Interviewer: How does a nanobody grip a mostly helical surface where small alanines and greasy side chains lie among charged and polar ones? The site belongs to an AlpA family transcriptional regulator from Rhodanobacteraceae.

Target: MQSAPARQPLQWLRLPDLITRRRRSRSATYRDIEDGLFPPPVRLGANSSVWPEFEVDAIDRARLAGASDDDIRALVAQQVQNRKAAA

Starting nanobody: QVQLQESGGGLVQAGGSLRLSCAASGSTSNIFMLGWYRQAPGKLRELVAAIFNSGSTKYADSVKGRFTISRDNAKNTVYLQMNSLKAEDTAVYYCNADALTFYSYEQYWGQGTQVTVSS

Folding the sequences together gives this model.
């Protein structure tokens, strides 16, 4: 009997990680969220926000392939809907 | 799981045409992007063309005006029409699907199909 494949734990990114990785400021990041171009944070508390790394990876991959802003908005909407189903 | 199967490769003279097909099966509703990549001997794999759920398309500069990516949602199939082929287009062509699950982002790849352009 074969063992199950190893599960990858969720990796969380904090805002400083995003700023470094994406080269966008705090204000630009929150503007992107408002514009539907980046997913909203998962709130851990009043002053603690994180993002699932795989969601950021998917957006980066789409941008690398030349996705338009409308393509990114569609991907972000899918990400938000997936979070609701997982909750 | 998504499974991808390419077909349509082969030997063609420069200036000729080929159409590649990639049939997708399995959990295809989670796919947000489909594409074609190619890898020539001694080179890194490169994006040739991508198509998004919206229907928008993107092409590598080296193939613009000669190649067209398209999809048939009823058949879960993506195509690459390759016209005005050049020796430089010789490569293994791979179909790619990117999908978003609840907990992960997944990439799926076909086995590849050889395209050889002779002078």
């Amino acid at each position: 009997m074969q063992s199950a494949p190893a599960r990858q734990p969720l990796q969380w990114l904090r805002l400083p990680d995003l700023i470094t990785r994406r080269r966008r400021s705090r204000s630009a990041t929150y503007r992107d969220i408002e514009d539907g171009l980046f997913p909203p944070p998962v709130r851990l508390g009043a002053n603690s926000s994180v993002w699932p790394e795989f969601e950021v990876d998917a957006i980066d991959r789409a941008r690398l392939a030349g996705a338009s802003d409308d393509d990114i908005r569609a991907l972000v909407a899918q990400q938000v809907q997936n979070r609701k189903a997982a909750a | 799981q998504v499974q991808l199967q390419e077909s349509g490769g082969g030997l063609v003279q420069a200036g000729g045409s080929l159409r590649l097909s990639c049939a997708a099966s399995g959990s295809t509703s989670n796919i947000f992007m489909l594409g074609w990549y190619r890898q020539a001997p001694g080179k890194l794999r490169e994006l040739v063309a991508a198509i998004f759920n919206s229907g928008s398309t993107k092409y590598a500069d080296s193939v613009k005006g000669r190649f067209t990516i398209s999809r048939d949602n009823a058949k879960n199939t993506v195509y690459l029409q390759m016209n005005s082929l050049k020796a430089e287009d010789t490569a293994v062509y791979y179909c790619n699907a990117d999908a978003l699950t609840f907990y992960s982002y997944e990439q799926y790849w076909g086995q590849g199909t050889q395209v050889t352009v002779s002078s």

Designer: It has to match both shape and charge. Every structure and binding effect here is computed, not measured. Numbering is sequential along each chain, without an antibody scheme, and the starting design is our first reference.

Interviewer: The first round is N30S+F32Y, in the binder's CDR1. N30 grazes target Q78, and F32 rests on target A58 and L75. Should I worry about binding?

Designer: Yes, it is predicted to worsen. S30 has no steady contact, while Y32 keeps the packing and hydrogen-bonds to the target A58 backbone. These contacts don't explain the decline.

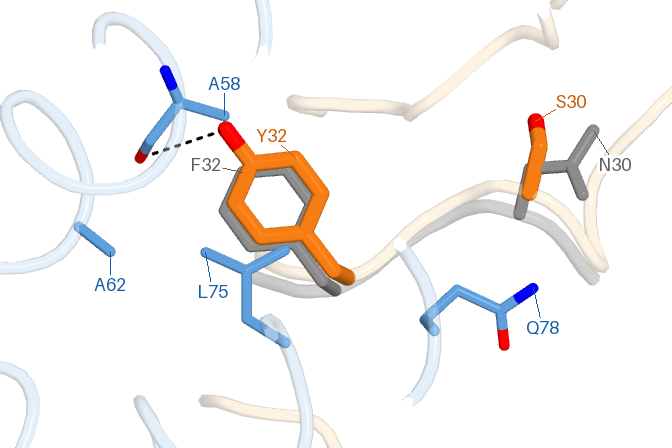
N30S+F32Y near target A58, L75 and Q78, with old side chains gray, new ones orange and target residues blue. Dashes in these pictures mark polar contacts in a single prediction; the description keeps to bonds found in a majority of the models.

Interviewer: In CDR2, F52 covers target A65, A67 and D71. In CDR3, Y105 lies against target F54, D57, A58 and R61. What is the impact of F52P+Y105W?

Designer: Predicted binding falls sharply, and no reliable pose emerges. Proline removes a broad ring and constrains the backbone, while tryptophan needs more room. Either could be responsible.

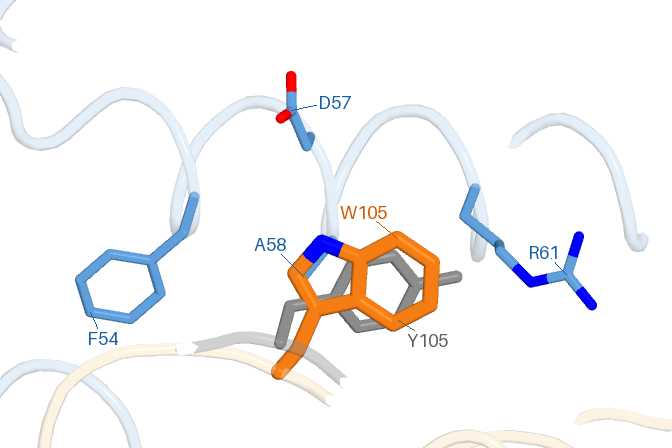
Y105W beside target F54, D57, A58 and R61.

Interviewer: CDR3's L100 touches target F54, Q78 and Q79. What would you expect from N30R+F32W+L100E?

Designer: Probably weaker binding. R30 and E100 hydrogen-bond to target N82, but the pose shifts. W32 trades target A58 for A62, and binder M33 loses its packing. The new polar contacts apparently don't compensate.

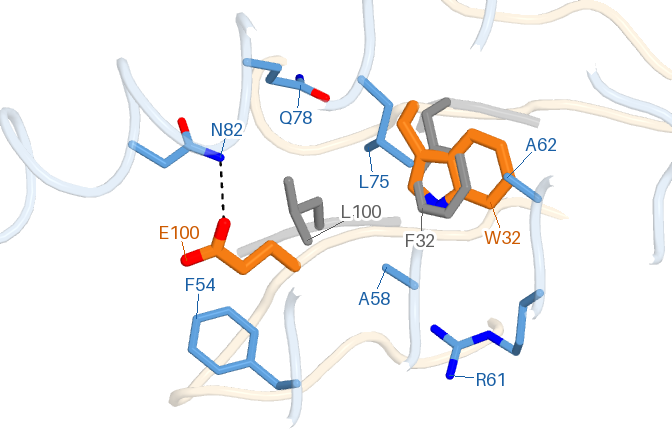
L100E+F32W among target F54, A58, A62, L75 and N82.

Interviewer: That M33, in CDR1, sits against target R61, A62 and A65. How does M33E stack up against the reference?

Designer: Far behind in the predictions, with no dependable pose. Despite the nearby arginine, burying a carboxylate against alanines probably costs too much.

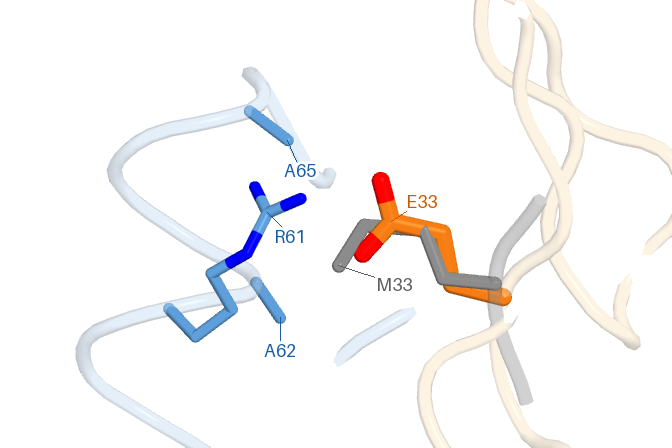
M33E beside target R61, A62 and A65.

Interviewer: CDR3's Y103 touches target A86. Could Y103L wreck binding?

Designer: No, the model seems to leave binding about level, and the reference stays. L103 contacts target R7 instead, suggesting that this position can do without its ring.

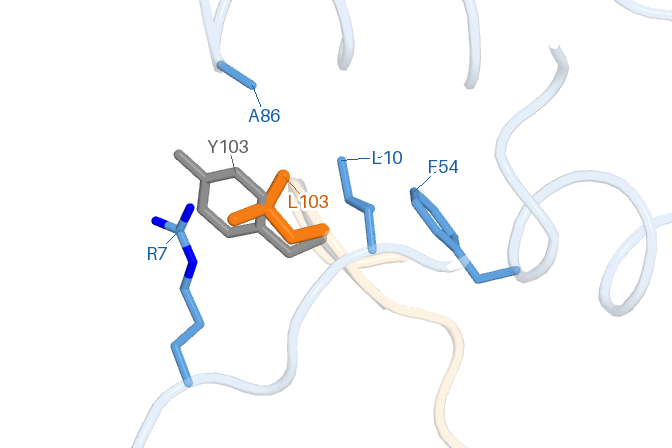
Y103L with target R7, L10, F54 and A86.

Interviewer: T101, also in CDR3, makes a backbone hydrogen bond to target N82. What does F32R+T101F+Y103P do?

Designer: It greatly reduces predicted binding, leaving no trustworthy pose. Arginine brings charge to a nonpolar patch, and proline may distort CDR3, but the effects can't be separated.

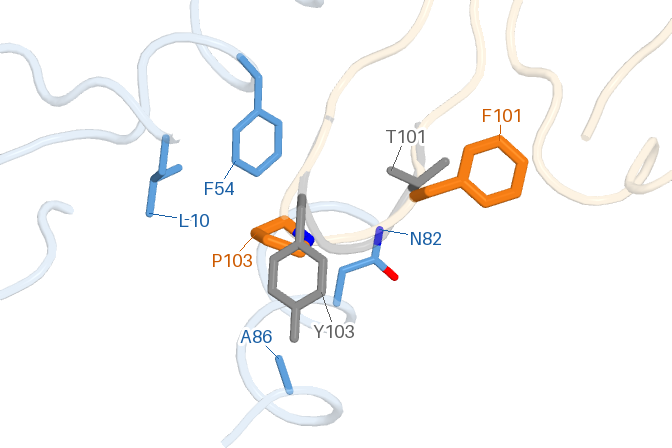
Y103P+T101F near target F54, N82 and A86.

Interviewer: F32N+M33D replaces the neighbors covering target A58, L75, R61, A62 and A65. Your expectation?

Designer: Probably much weaker binding. The model finds no convincing placement. Short polar side chains likely cover this patch poorly, consistent with M33E.

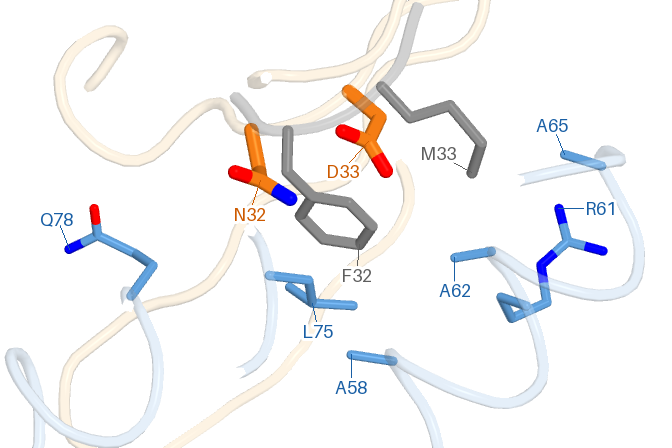
F32N+M33D near target A58, R61, A62, A65 and L75.

Interviewer: CDR3's A99 has no steady contact, and L100 meets target F54, Q78 and Q79. Where does A99S+L100V stand?

Designer: Ahead on predicted binding, so it becomes the reference. V100 keeps those contacts, adds target A58, and makes backbone hydrogen bonds to target Q78 and N82. The shorter side chain may let the loop settle closer. S99 makes no lasting contact but could influence loop shape.

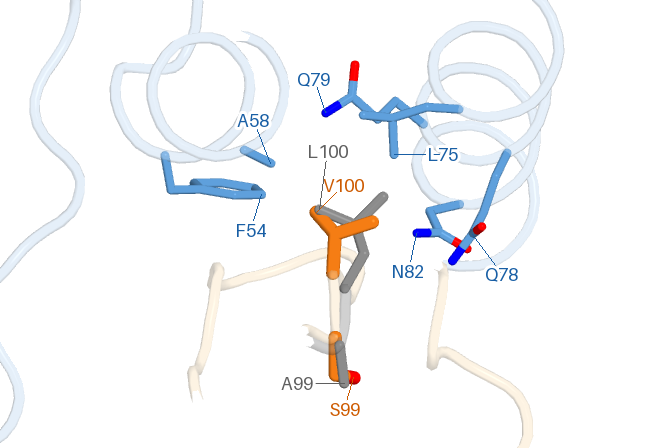
A99S+L100V near target F54, A58, Q78, Q79 and N82.

Interviewer: In CDR3, N96 hydrogen-bonds to target R61, and F102 touches target N82 and A86. Is F32W+N96S+F102Y a danger?

Designer: Yes, binding is predicted to worsen greatly. Y102 keeps its contacts, but S96 loses its bond, as does binder framework Y37 with the same arginine. W32 again moves to target A62, while M33 loses target R61 and A62, which suggests crowding.

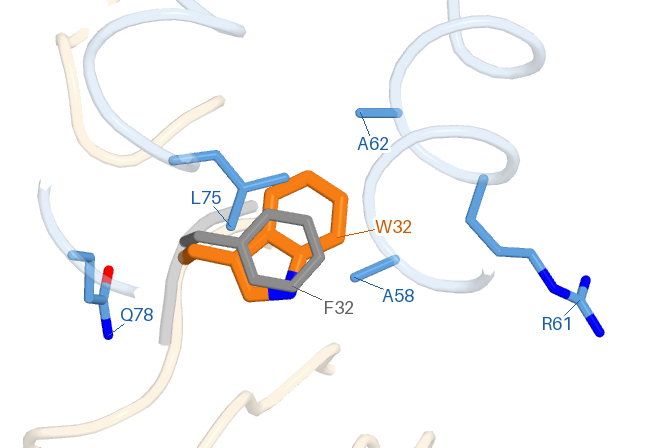
F32W among target A58, R61, A62 and L75.

Interviewer: F32W+Y105S changes both rings that touch target A58. What is the impact?

Designer: A large drop in computed binding. S105 hydrogen-bonds to target R61 and the F54 backbone but covers less surface. M33 loses contacts, as in every W32 variant, though tryptophan never appears alone.

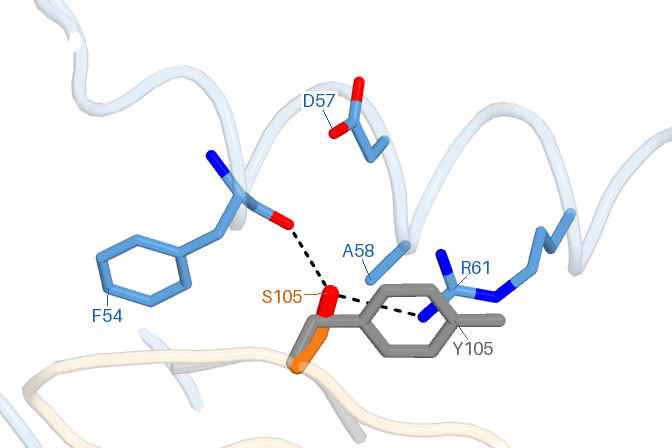
Y105S beside target F54, D57, A58 and R61.

Interviewer: CDR3's D98 forms a salt bridge with target R61, which Y105 also touches. Y103 now just brushes target R7 and F54. What might D98E+Y103W+Y105R do?

Designer: Probably weaken binding severely. E98 keeps the bridge and W103 contacts target R7, but N96 loses its hydrogen bond. R105 puts positive charge beside target R61, so repulsion plausibly contributes.

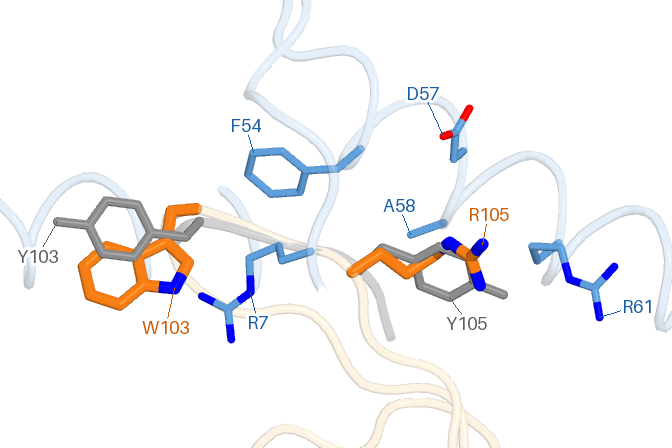
Y105R+Y103W near target R7, F54, D57 and R61.

Interviewer: The binder's K58, in CDR2, touches target G66. How does K58N compare?

Designer: It comes out ahead in the predictions and becomes the reference. N58 lies against target A65 and G66 and hydrogen-bonds to the A65 backbone. A short amide seems well suited to the exposed backbone where this helix ends.

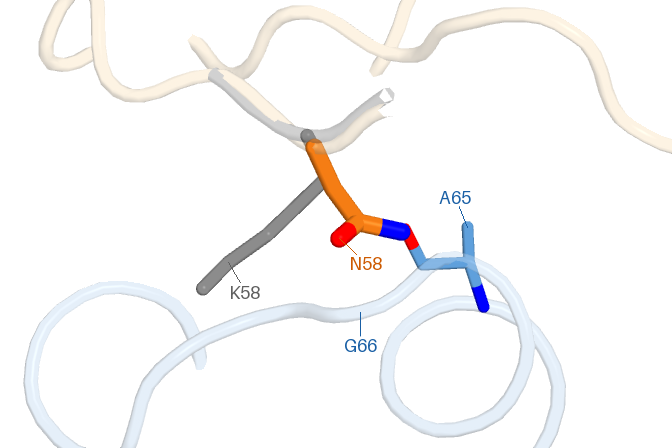
K58N beside target A65 and G66.

Interviewer: CDR2's A50 hardly reaches target A65, and Y105 still lies along target F54 to R61. Should A50Y+Y105W worry me?

Designer: Yes, predicted binding is far worse. W105 keeps the same partners and Y50 hydrogen-bonds to target R61, but binder framework L47 loses target A65. The added bulk may not fit.

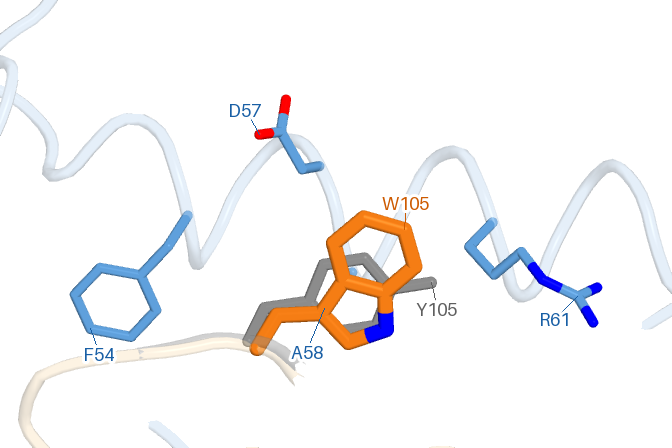
Y105W against target F54, D57, A58 and R61.

Interviewer: In CDR2, N53 skims target Q78 and S56 hydrogen-bonds to target D71. F102 touches target A86. What does N53S+S56G+F102R do?

Designer: Predicted binding increases, making this the reference. R102 leans on target N82 and hydrogen-bonds to the R83 and A85 backbone, whose carbonyls should suit arginine. S53 and G56 make only glancing contact. F52 gains target A62 and S54 nestles against target D71, while V100 loses its packing on target Q78. No substitution earns sole credit.

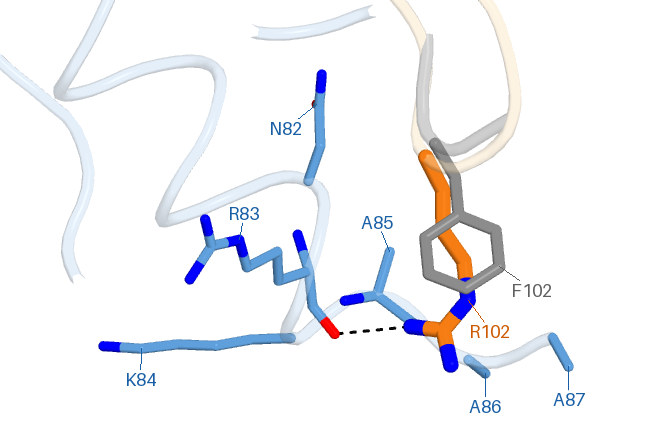
F102R near target N82, R83, A85 and A86.

Interviewer: M33W+Y105N changes two residues touching target R61. What do you expect?

Designer: Probably much weaker binding. W33 retains only target A65, and N105 only target A58. F32 and V100 also lose contacts, suggesting that the oversized ring and the smaller amide unsettle the fit.

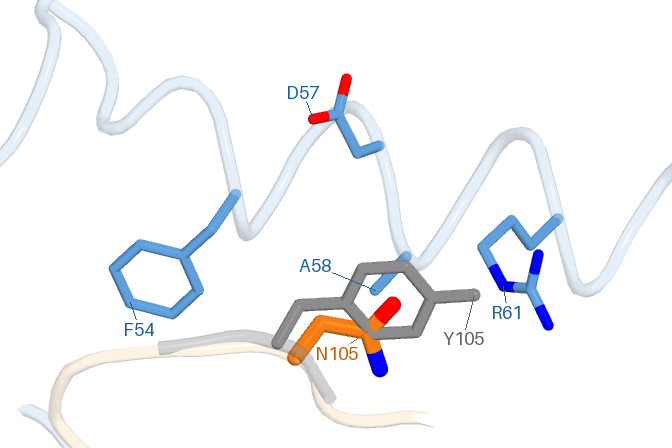
Y105N near target F54, D57, A58 and R61.

Interviewer: F52 now spans target A62, A65, G66, A67 and D71, and R102 holds the target's tail. How does F52N+R102Y stack up?

Designer: Far behind, by prediction, without a credible pose. Earlier designs dock with a ring at binder position 102, so I suspect the loss of F52 more.

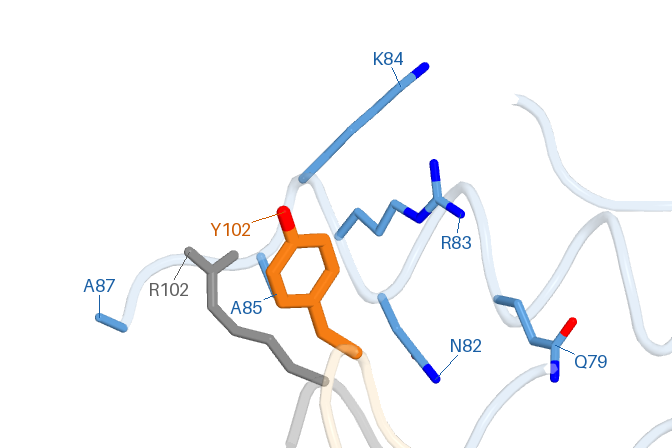
R102Y laid onto the earlier design's pose, near target N82, R83 and A85.

Interviewer: D98 pairs with target R61, and V100 rests on target F54, A58 and Q79. Could D98L+V100T hurt?

Designer: Yes, binding is predicted to worsen. L98 touches the arginine but cannot form a salt bridge. T100 touches target Q78 and keeps the backbone bond to target N82, yet loses valine's packing partners. M33 also disengages. Both charge pairing and nonpolar coverage likely suffer.

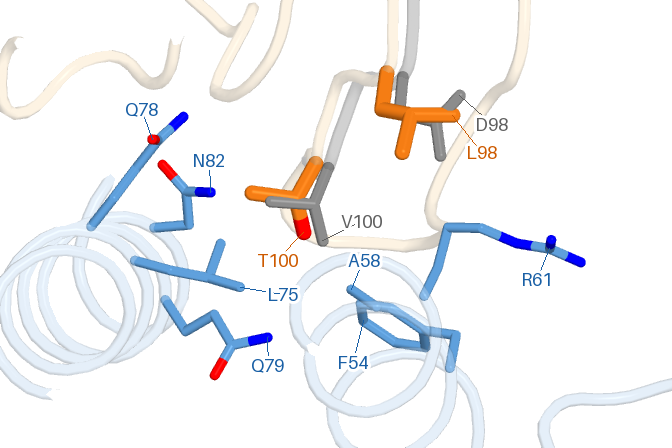
V100T+D98L among target F54, A58, R61, Q78 and N82.

Interviewer: N30 now makes a backbone hydrogen bond to target Q78, F32 covers target A58 and L75, and D98 bridges to target R61. What is the impact of N30S+F32S+D98S?

Designer: Computed binding drops steeply, with no reliable pose. Removing the ring and the charge together probably strips away too much.

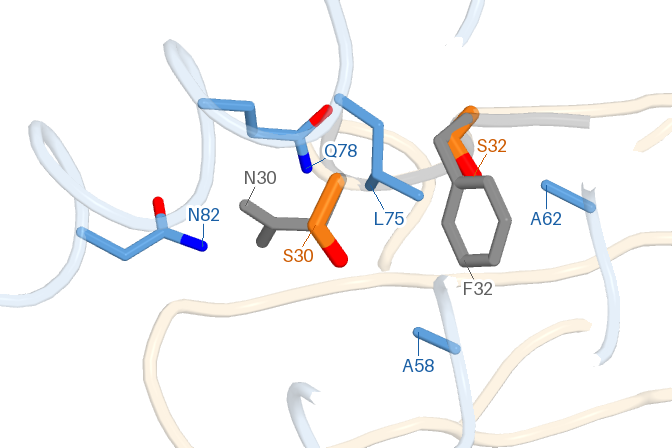
F32S+N30S laid onto the earlier design's pose, near target A58, L75 and Q78.

Interviewer: Which design is best overall?

Designer: The one carrying N53S+S56G+K58N+A99S+L100V+F102R. It is predicted to bind far better than the start, with a confidently modelled interface.

Final nanobody: QVQLQESGGGLVQAGGSLRLSCAASGSTSNIFMLGWYRQAPGKLRELVAAIFSSGGTNYADSVKGRFTISRDNAKNTVYLQMNSLKAEDTAVYYCNADSVTRYSYEQYWGQGTQVTVSS

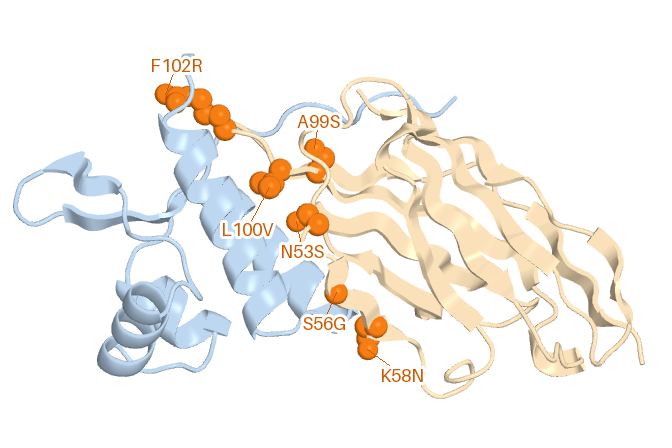
The final complex, with the target pale blue, the binder pale orange and side chains that differ from the start as orange spheres.

Interviewer: So what does this target want from a binder?

Designer: The predictions favor close nonpolar coverage of its alanine-rich helix by binder F32, M33, F52 and Y105, with compact V100 against target F54 and A58. They favor acidic D98 facing target R61, and small polar S54 beside target D71. At the edges, they favor side chains that hydrogen-bond to target backbone, as N58 and R102 do. Binder position 103 tolerates leucine.

They disfavor acid at binder position 33. Judging from combined substitutions, they also disfavor extra bulk in the core, small polar replacements for its rings, and positive charge beside target R61. A new hydrogen bond rarely seems to repay disturbed packing.